# Minibinder variants against a HypC/HybG/HupF family chaperone

The target was a HypC/HybG/HupF family hydrogenase formation chaperone from Pseudomonadota.

Target sequence: MCLGIPMQVLEVHETTALCEGRNGRQLINTMLVGKVQAGQWLLTFLDAGREIIDAEQAALVNDALDGLQAVADGGEMDMDRFFGDLVNREPQLPEFLRKENA

Starting binder: MSKEDIEIIEKIFKTSALAGQYYRKRFGGRVTLEAQKAVAREFFRRFSKILPVLAEPPGMLDAFIDYVVNN

Modelled complex:
């Protein structure tokens, strides 16, 4: 089994598209997602596109993939680089302070 | 579920727990348990997009949240 890899459509064909992602270029079966356009991003599993995603989602997924690789390599991670949108969310006030219950 | 899937799931748990440690360290005493759980849910959502089998077993979200907030 493989991970979902964001890949950007370069050339559109009938049932496939030539796409490019972090592992290079690949022909991707597009039958599950329907019609695609050059420039769109697909979330791919092996040689098949399963979801059309936007560029922001593609970047977040690629950052998460980089984070998994960095942890697997045993290094301390720059969490701000890979997961900044999640780990920089300011917490709410403690629960007992958020309501008028005194 | 394949052997490779299990290995990736273990990495997802470890990566998310390290991120949880970073989050708690960054905000210190401002971090409630609810805030930690909310962050853990977002990690689960993102990794479930990357590896859909993560979310298939029943109770995986709860197990994931528990692991992240306790490590």
């Amino acid at each position: 089994m493989c991970l979902g890899i964001p890949m950007q459509v370069l050339e559109v064909h009938e049932t496939t598209a030539l796409c490019e992602g972090r592992n290079g270029r690949q022909l991707i079966n597009t039958m599950l997602v329907g019609k695609v356009q050059a420039g769109q991003w697909l979330l791919t599993f092996l040689d098949a596109g399963r979801e059309i995603i936007d560029a922001e989602q593609a970047a977040l997924v690629n950052d998460a993939l980089d984070g998994l690789q960095a942890v697997a390599d045993g290094g301390e991670m720059d969490m701000d680089r890979f997961f900044g949108d999640l780990v920089n969310r300011e917490p709410q006030l403690p629960e007992f302070l958020r309501k008028e219950n005194a | 579920m394949s052997k490779e899937d299990i290995e990736i799931i273990e990495k997802i748990f470890k990566t998310s727990a390290l991120a949880g440690q970073y989050y708690r360290k960054r905000f210190g005493g401002r971090v409630t348990l609810e805030a930690q759980k909310a962050v853990a849910r977002e990690f689960f959502r993102r990794f479930s997009k990357i590896l859909p089998v993560l979310a298939e077993p029943p109770g995986m979200l709860d197990a994931f949240i528990d692991y992240v907030v306790n490590n």

Every binding outcome here was computed from predicted structures, and nothing was measured.

## 1. K11L

K11L, in the binder's first helix, strengthened the modelled interaction. The lysine had only grazed target L68, whereas leucine settled against target L68, V71 and A72. A nonpolar side chain probably suited this greasy helical face better than a charged one. Binder E4 also reached target M1, and binder K14 met target V71. This variant became the incumbent.

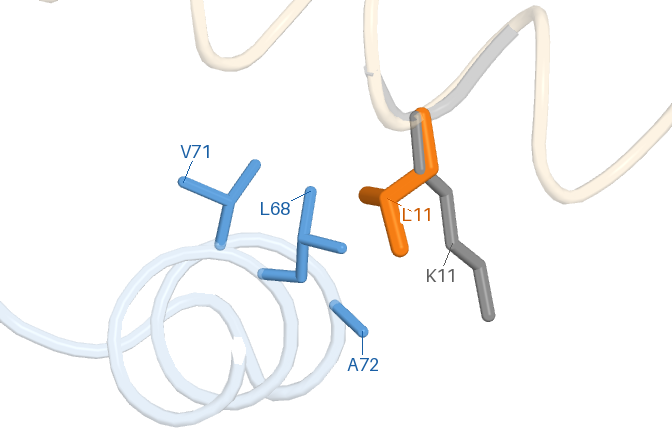
K11L beside target L68, V71 and A72, with the old side chain gray, the new one orange and target residues blue. Dashes in these pictures mark polar contacts in a single prediction; the text goes by what most predictions agree on, which may be fewer bonds.

## 2. A19V

The modelled interaction got weaker with A19V, further along helix 1. Alanine had rested on target M79, and valine added target M77 and F83. However, binder Y22 lost its packing against target D80, and binder F43 parted from target V87. The branched side chain may have displaced its neighbours, so that touching more of the target did not mean fitting better.

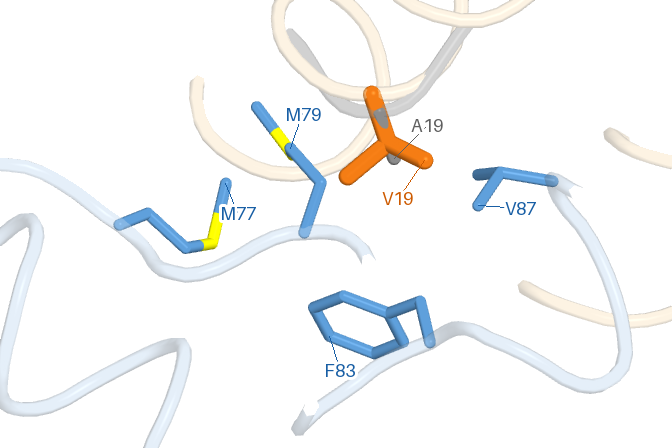
A19V with target M77, M79, F83 and V87.

## 3. I8M+V39I

Together, I8M+V39I gave a stronger modelled interaction and were carried forward. In helix 1, methionine kept the isoleucine's contact with target L3 and extended to target M1. In helix 2, binder I39 remained peripheral, brushing target L86 as valine had, and now R89 too. Better coverage of the target's N-terminus by a long, flexible side chain was a plausible cause, although neither replacement was tested alone.

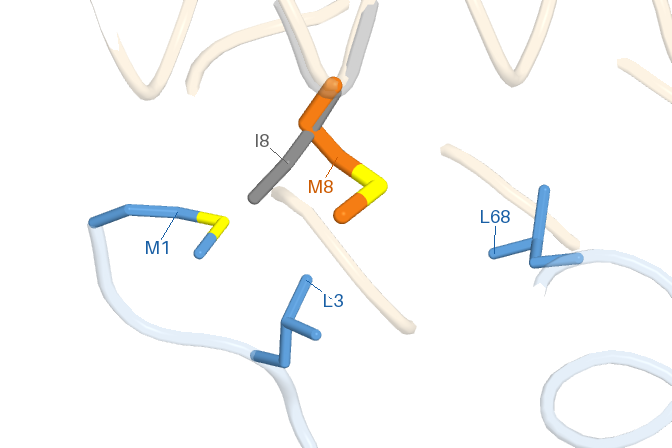
I8M with target M1, L3 and L68.

## 4. A19P+F27Y

A19P+F27Y left the modelled interaction much weaker. Binder P19 touched target F83 as well as M79. Binder Y27 still lay along target R89, E90 and P91, and hydrogen-bonded to the backbone of N88. Yet binder T15, L18 and Y22 lost their packing against target F83, V71 and D80, respectively. Proline cannot donate a helical backbone hydrogen bond, so it may have distorted helix 1, but its effect could not be separated from the tyrosine's.

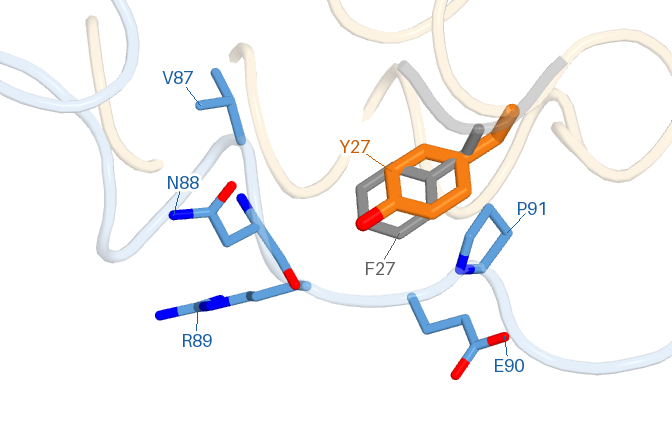
F27Y with the target segment from V87 to P91.

## 5. L11V+I50M+L51S

The variant L11V+I50M+L51S had a weaker modelled interaction than the incumbent. The shorter binder V11 no longer reached target A72. At the end of helix 2, binder M50 preserved the backbone hydrogen bond to target G4 but traded target L3 for A64. In the following loop, serine only skimmed target L3, where leucine had packed. Thinner nonpolar coverage of target L3 and A72 might explain the result, without singling out any replacement.

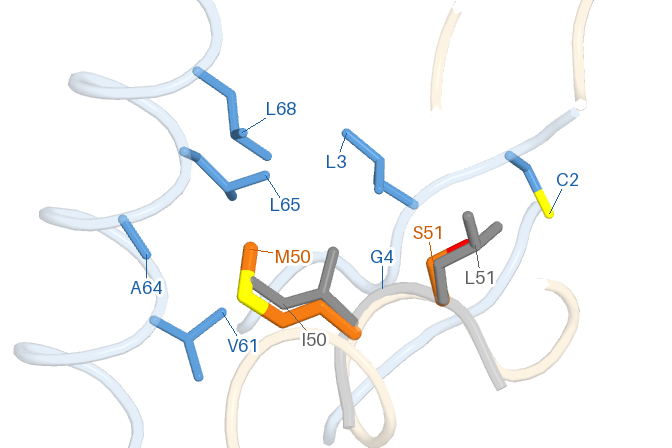
I50M and L51S with target C2, L3, G4, V61, A64, L65 and L68.

## 6. Y23L+F43V

A large weakening of the modelled interaction followed Y23L+F43V. In helix 1, binder L23 held target V87 but lost the tyrosine's reach to P91. In helix 2, binder V43 held target F83 but lost L86. The hydrogen bond from binder Y22 to target D80 also disappeared. Shrinking both aromatic residues at once probably left this target loop poorly supported.

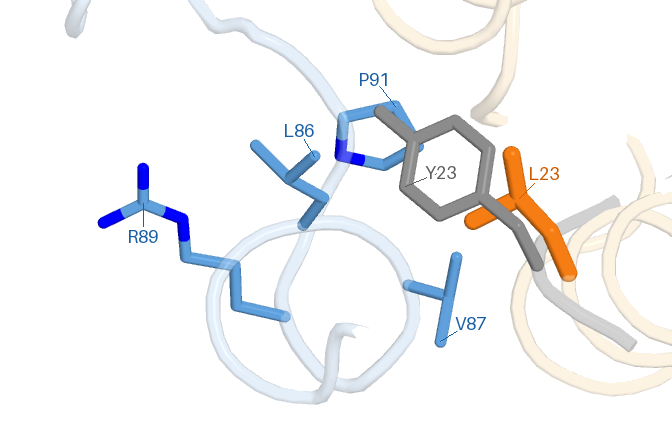
Y23L with target L86, V87, R89 and P91.

## 7. F47D

On its own, F47D in helix 2 made the modelled interaction far weaker. The phenylalanine had sat against target A64, L68 and F83, bridging a helix and a loop. The variant could not be placed reliably on the target, so its contacts were unknown. Aspartate presumably removed central packing and offered a charge to a nonpolar patch that could not compensate for it.

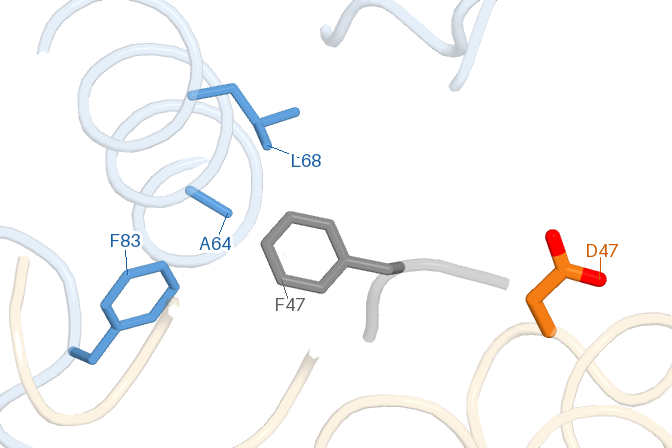
F47D laid onto the incumbent's pose, with target A64, L68 and F83.

## 8. F43W

With F43W, the modelled interaction became weaker. Tryptophan retained the phenylalanine's contacts with target F83 and L86 and added V87. Elsewhere, binder A19 gained target F83, while binder K49 lost target L43. The contacts did not clearly explain the decline, though the larger ring may have been an awkward fit.

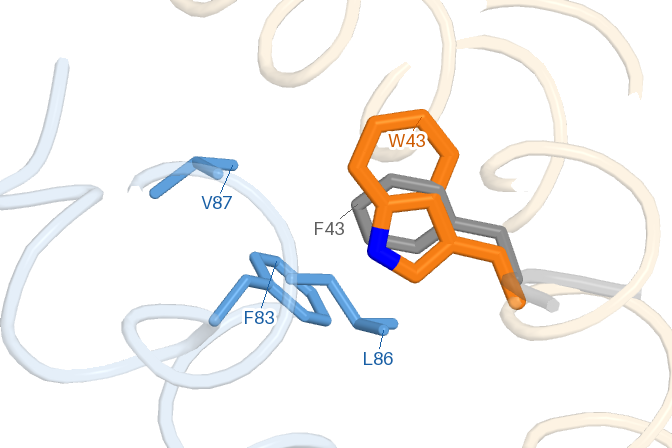
F43W with target F83, L86 and V87.

## 9. F43L+L51H

F43L+L51H left the modelled interaction essentially unchanged, and the incumbent stayed. Binder L43 covered target F83 and L86 just as phenylalanine had, and loop residue H51 of the binder touched target M1 as well as L3. Binder Y22 lost its hydrogen bond to target D80, and binder R46 came near the similarly charged target R89. Gains and losses may have cancelled, but binder position 43 appeared not to require an aromatic ring.

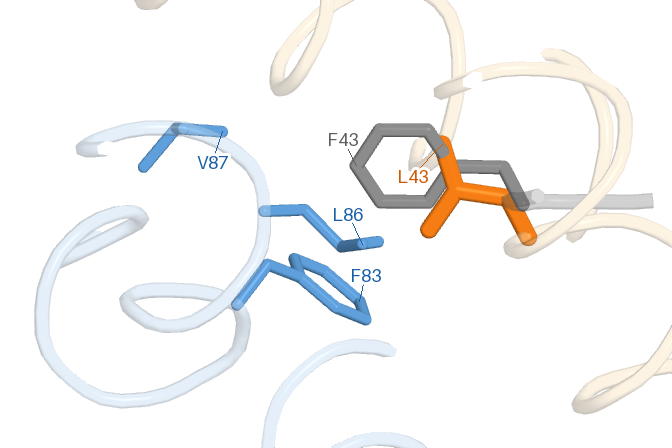
F43L with target F83, L86 and V87.

## 10. L11F+T15I+E42N

The modelled interaction weakened under L11F+T15I+E42N. Binder F11 met the same target residues as leucine, binder I15 added target M77 to the threonine's contacts, and binder N42 stayed on target L86. Nearby, binder M8, I12 and K14 lost target L3, L68 and V71, respectively. Extra bulk may have shifted helix 1, although removing the negative charge in helix 2 could also have mattered.

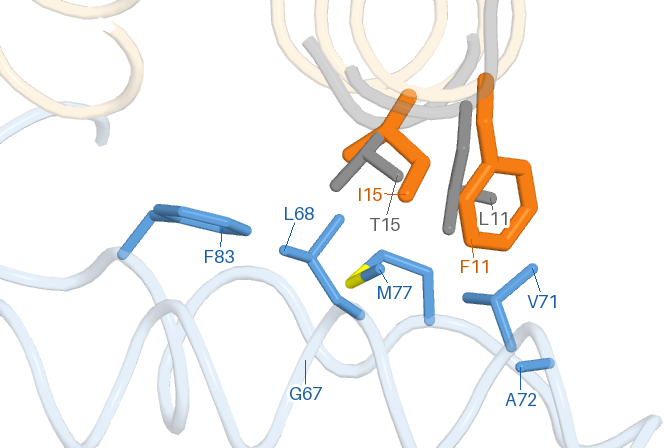
T15I and L11F with target G67, L68, V71, A72, M77 and F83.

## 11. A19V+R30K+L51F

Combining A19V+R30K+L51F produced a weaker modelled interaction. Binder V19 again added target M77 and F83. In the binder's loops, K30 formed a salt bridge with target E90, which arginine had only brushed, and F51 added target M1. Binder I50, however, lost target L65. Since A19V had been unfavourable alone, it was a reasonable suspect, though the other replacements may have contributed.

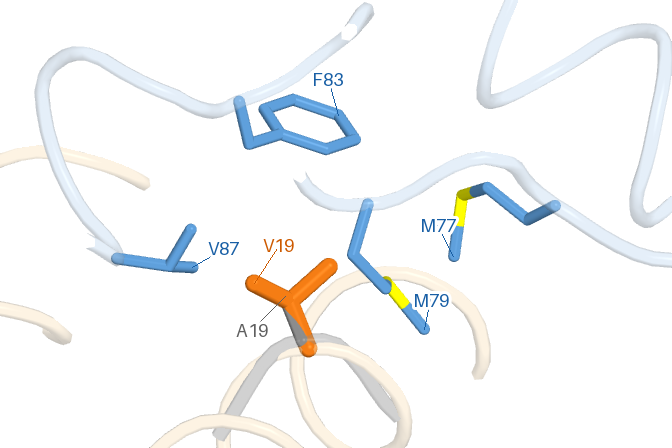
A19V with target M77, M79, F83 and V87.

## 12. Y22E+V31A+F43L

The modelled interaction grew stronger with Y22E+V31A+F43L, which became the incumbent. In helix 1, glutamate kept the tyrosine's contacts with target M79 and V87 but gave up D80, hydrogen bond included. Binder A31, like the valine before it, hardly engaged target P91, and binder L43 stayed against target F83 and L86.

Around them, binder A19, R26 and I39 gained packing against target F83, V87 and R89, respectively, while binder R46 lost target A64 and binder L51 lost target L3. The binder may have settled more closely on the target's long loop, but the contacts did not reveal which replacement was responsible.

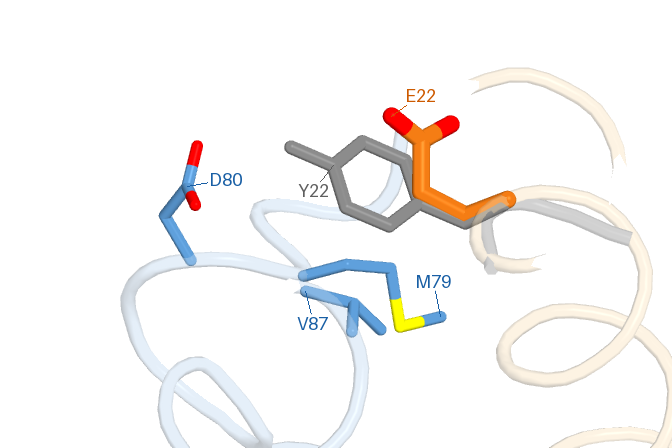
Y22E with target M79, D80 and V87.

## 13. K49L

K49L, late in helix 2, made no appreciable difference to the modelled interaction and was not kept. Leucine gave up the salt bridge to target E51, retained target L43 and V61, and added Q57. Either the charge pair contributed little or the new packing made up for it.

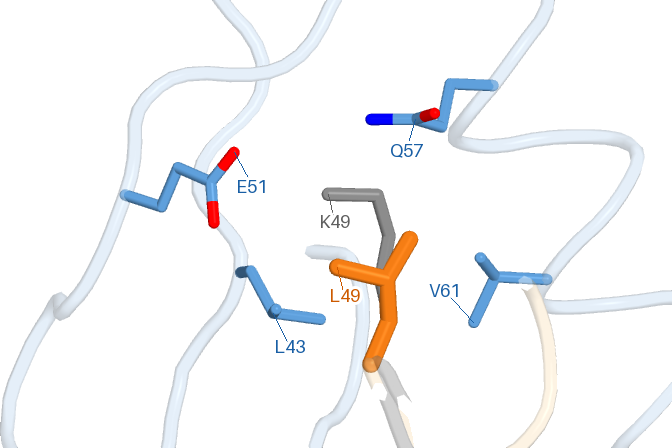
K49L with target L43, E51, Q57 and V61.

## 14. R30K

The modelled interaction held about steady after the loop replacement R30K. In this incumbent, arginine lay against target E90 and formed a salt bridge with it, whereas lysine merely brushed target P91. That bridge therefore seemed dispensable, as charge pairs exposed to water often are. The incumbent kept its arginine.

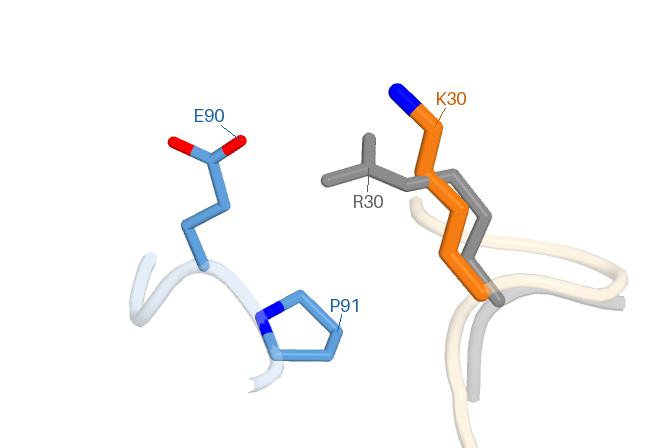
R30K with target E90 and P91.

## 15. A19Y

A19Y sharply weakened the modelled interaction. Alanine had touched target F83, while tyrosine spread across target M79, F83, L86 and V87 and hydrogen-bonded to the backbone of L86 and V87. Meanwhile, binder T15 lost target F83, and binder E22 and Y23 both lost target V87. The ring apparently took space its neighbours needed, in keeping with the poor showing of the other variants that replaced this alanine.

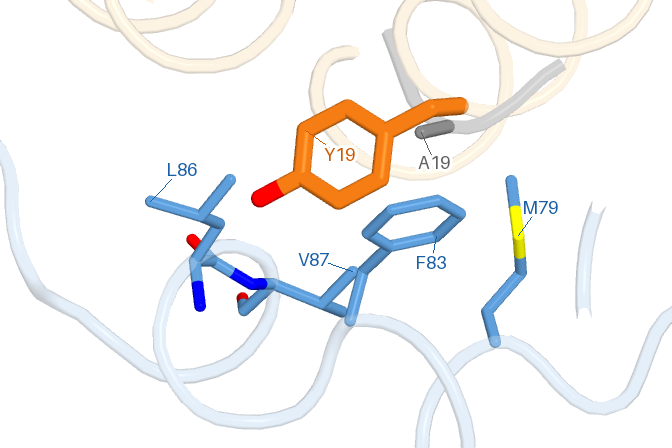
A19Y with target M79, F83, L86 and V87.

## 16. E4D+D5P+I12T

With E4D+D5P+I12T, all in helix 1, the modelled interaction was about level with the incumbent's, and the variant was set aside. Binder P5 stayed on target M1, but binder D4 and M8 drew back from it, and the smaller binder T12 only grazed target L68. The binder's own M1 gained target L68 and Q69, and binder I50 also reached target L68. These positions seemed tolerant, perhaps because other residues covered the lost packing.

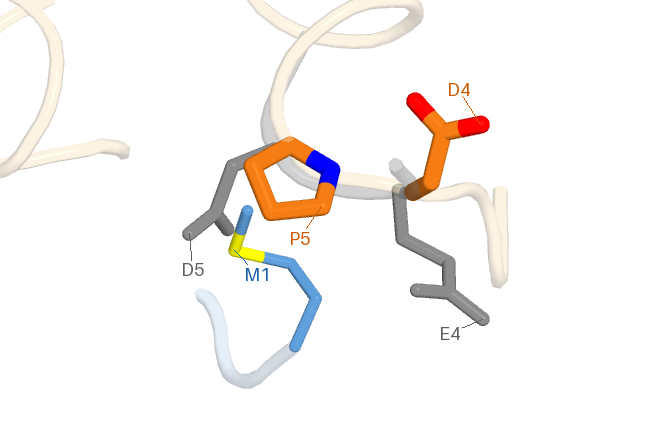
D5P and E4D with target M1.

## The final design and what the target favours

Variant 12 was the best overall, with a much stronger modelled interaction than the start. It carried I8M+K11L+Y22E+V31A+V39I+F43L.

Final binder: MSKEDIEMIELIFKTSALAGQEYRKRFGGRATLEAQKAIARELFRRFSKILPVLAEPPGMLDAFIDYVVNN

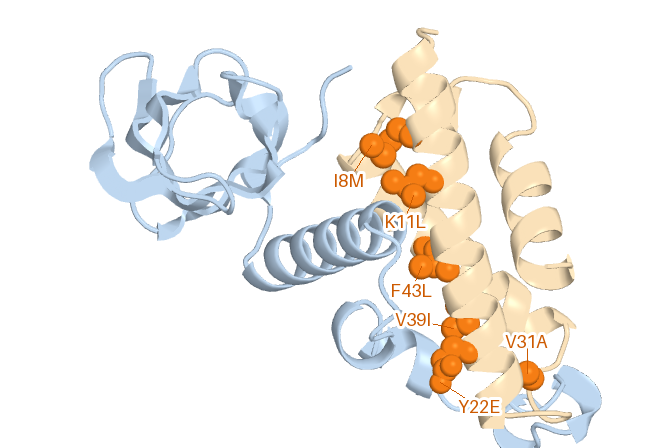
The final complex, with the target pale blue, the binder pale orange and side chains that differ from the start as orange spheres.

The predictions favoured well-fitted nonpolar coverage of the target's helical face at A64, L68, V71 and A72 and of its loop at F83, L86 and V87. The clearest preferences on the binder were for leucine over lysine at 11, phenylalanine over aspartate at 47, and a small alanine at 19. Binder position 43 accommodated leucine or phenylalanine, whereas tryptophan fared worse, as did valine paired with Y23L.

Evidence from combined replacements was less direct. It supported binder M8 and I50 near target L3, and binder Y23 against the target loop. Binder I50 also supplied a backbone hydrogen bond to target G4, and binder F27 lay along target N88 to P91. The salt bridges from binder R30 and K49 could each be lost at little predicted cost.

The predictions argued against a charge in the central nonpolar patch, against bulk or proline at binder position 19, and against larger side chains that gained contacts at their neighbours' expense.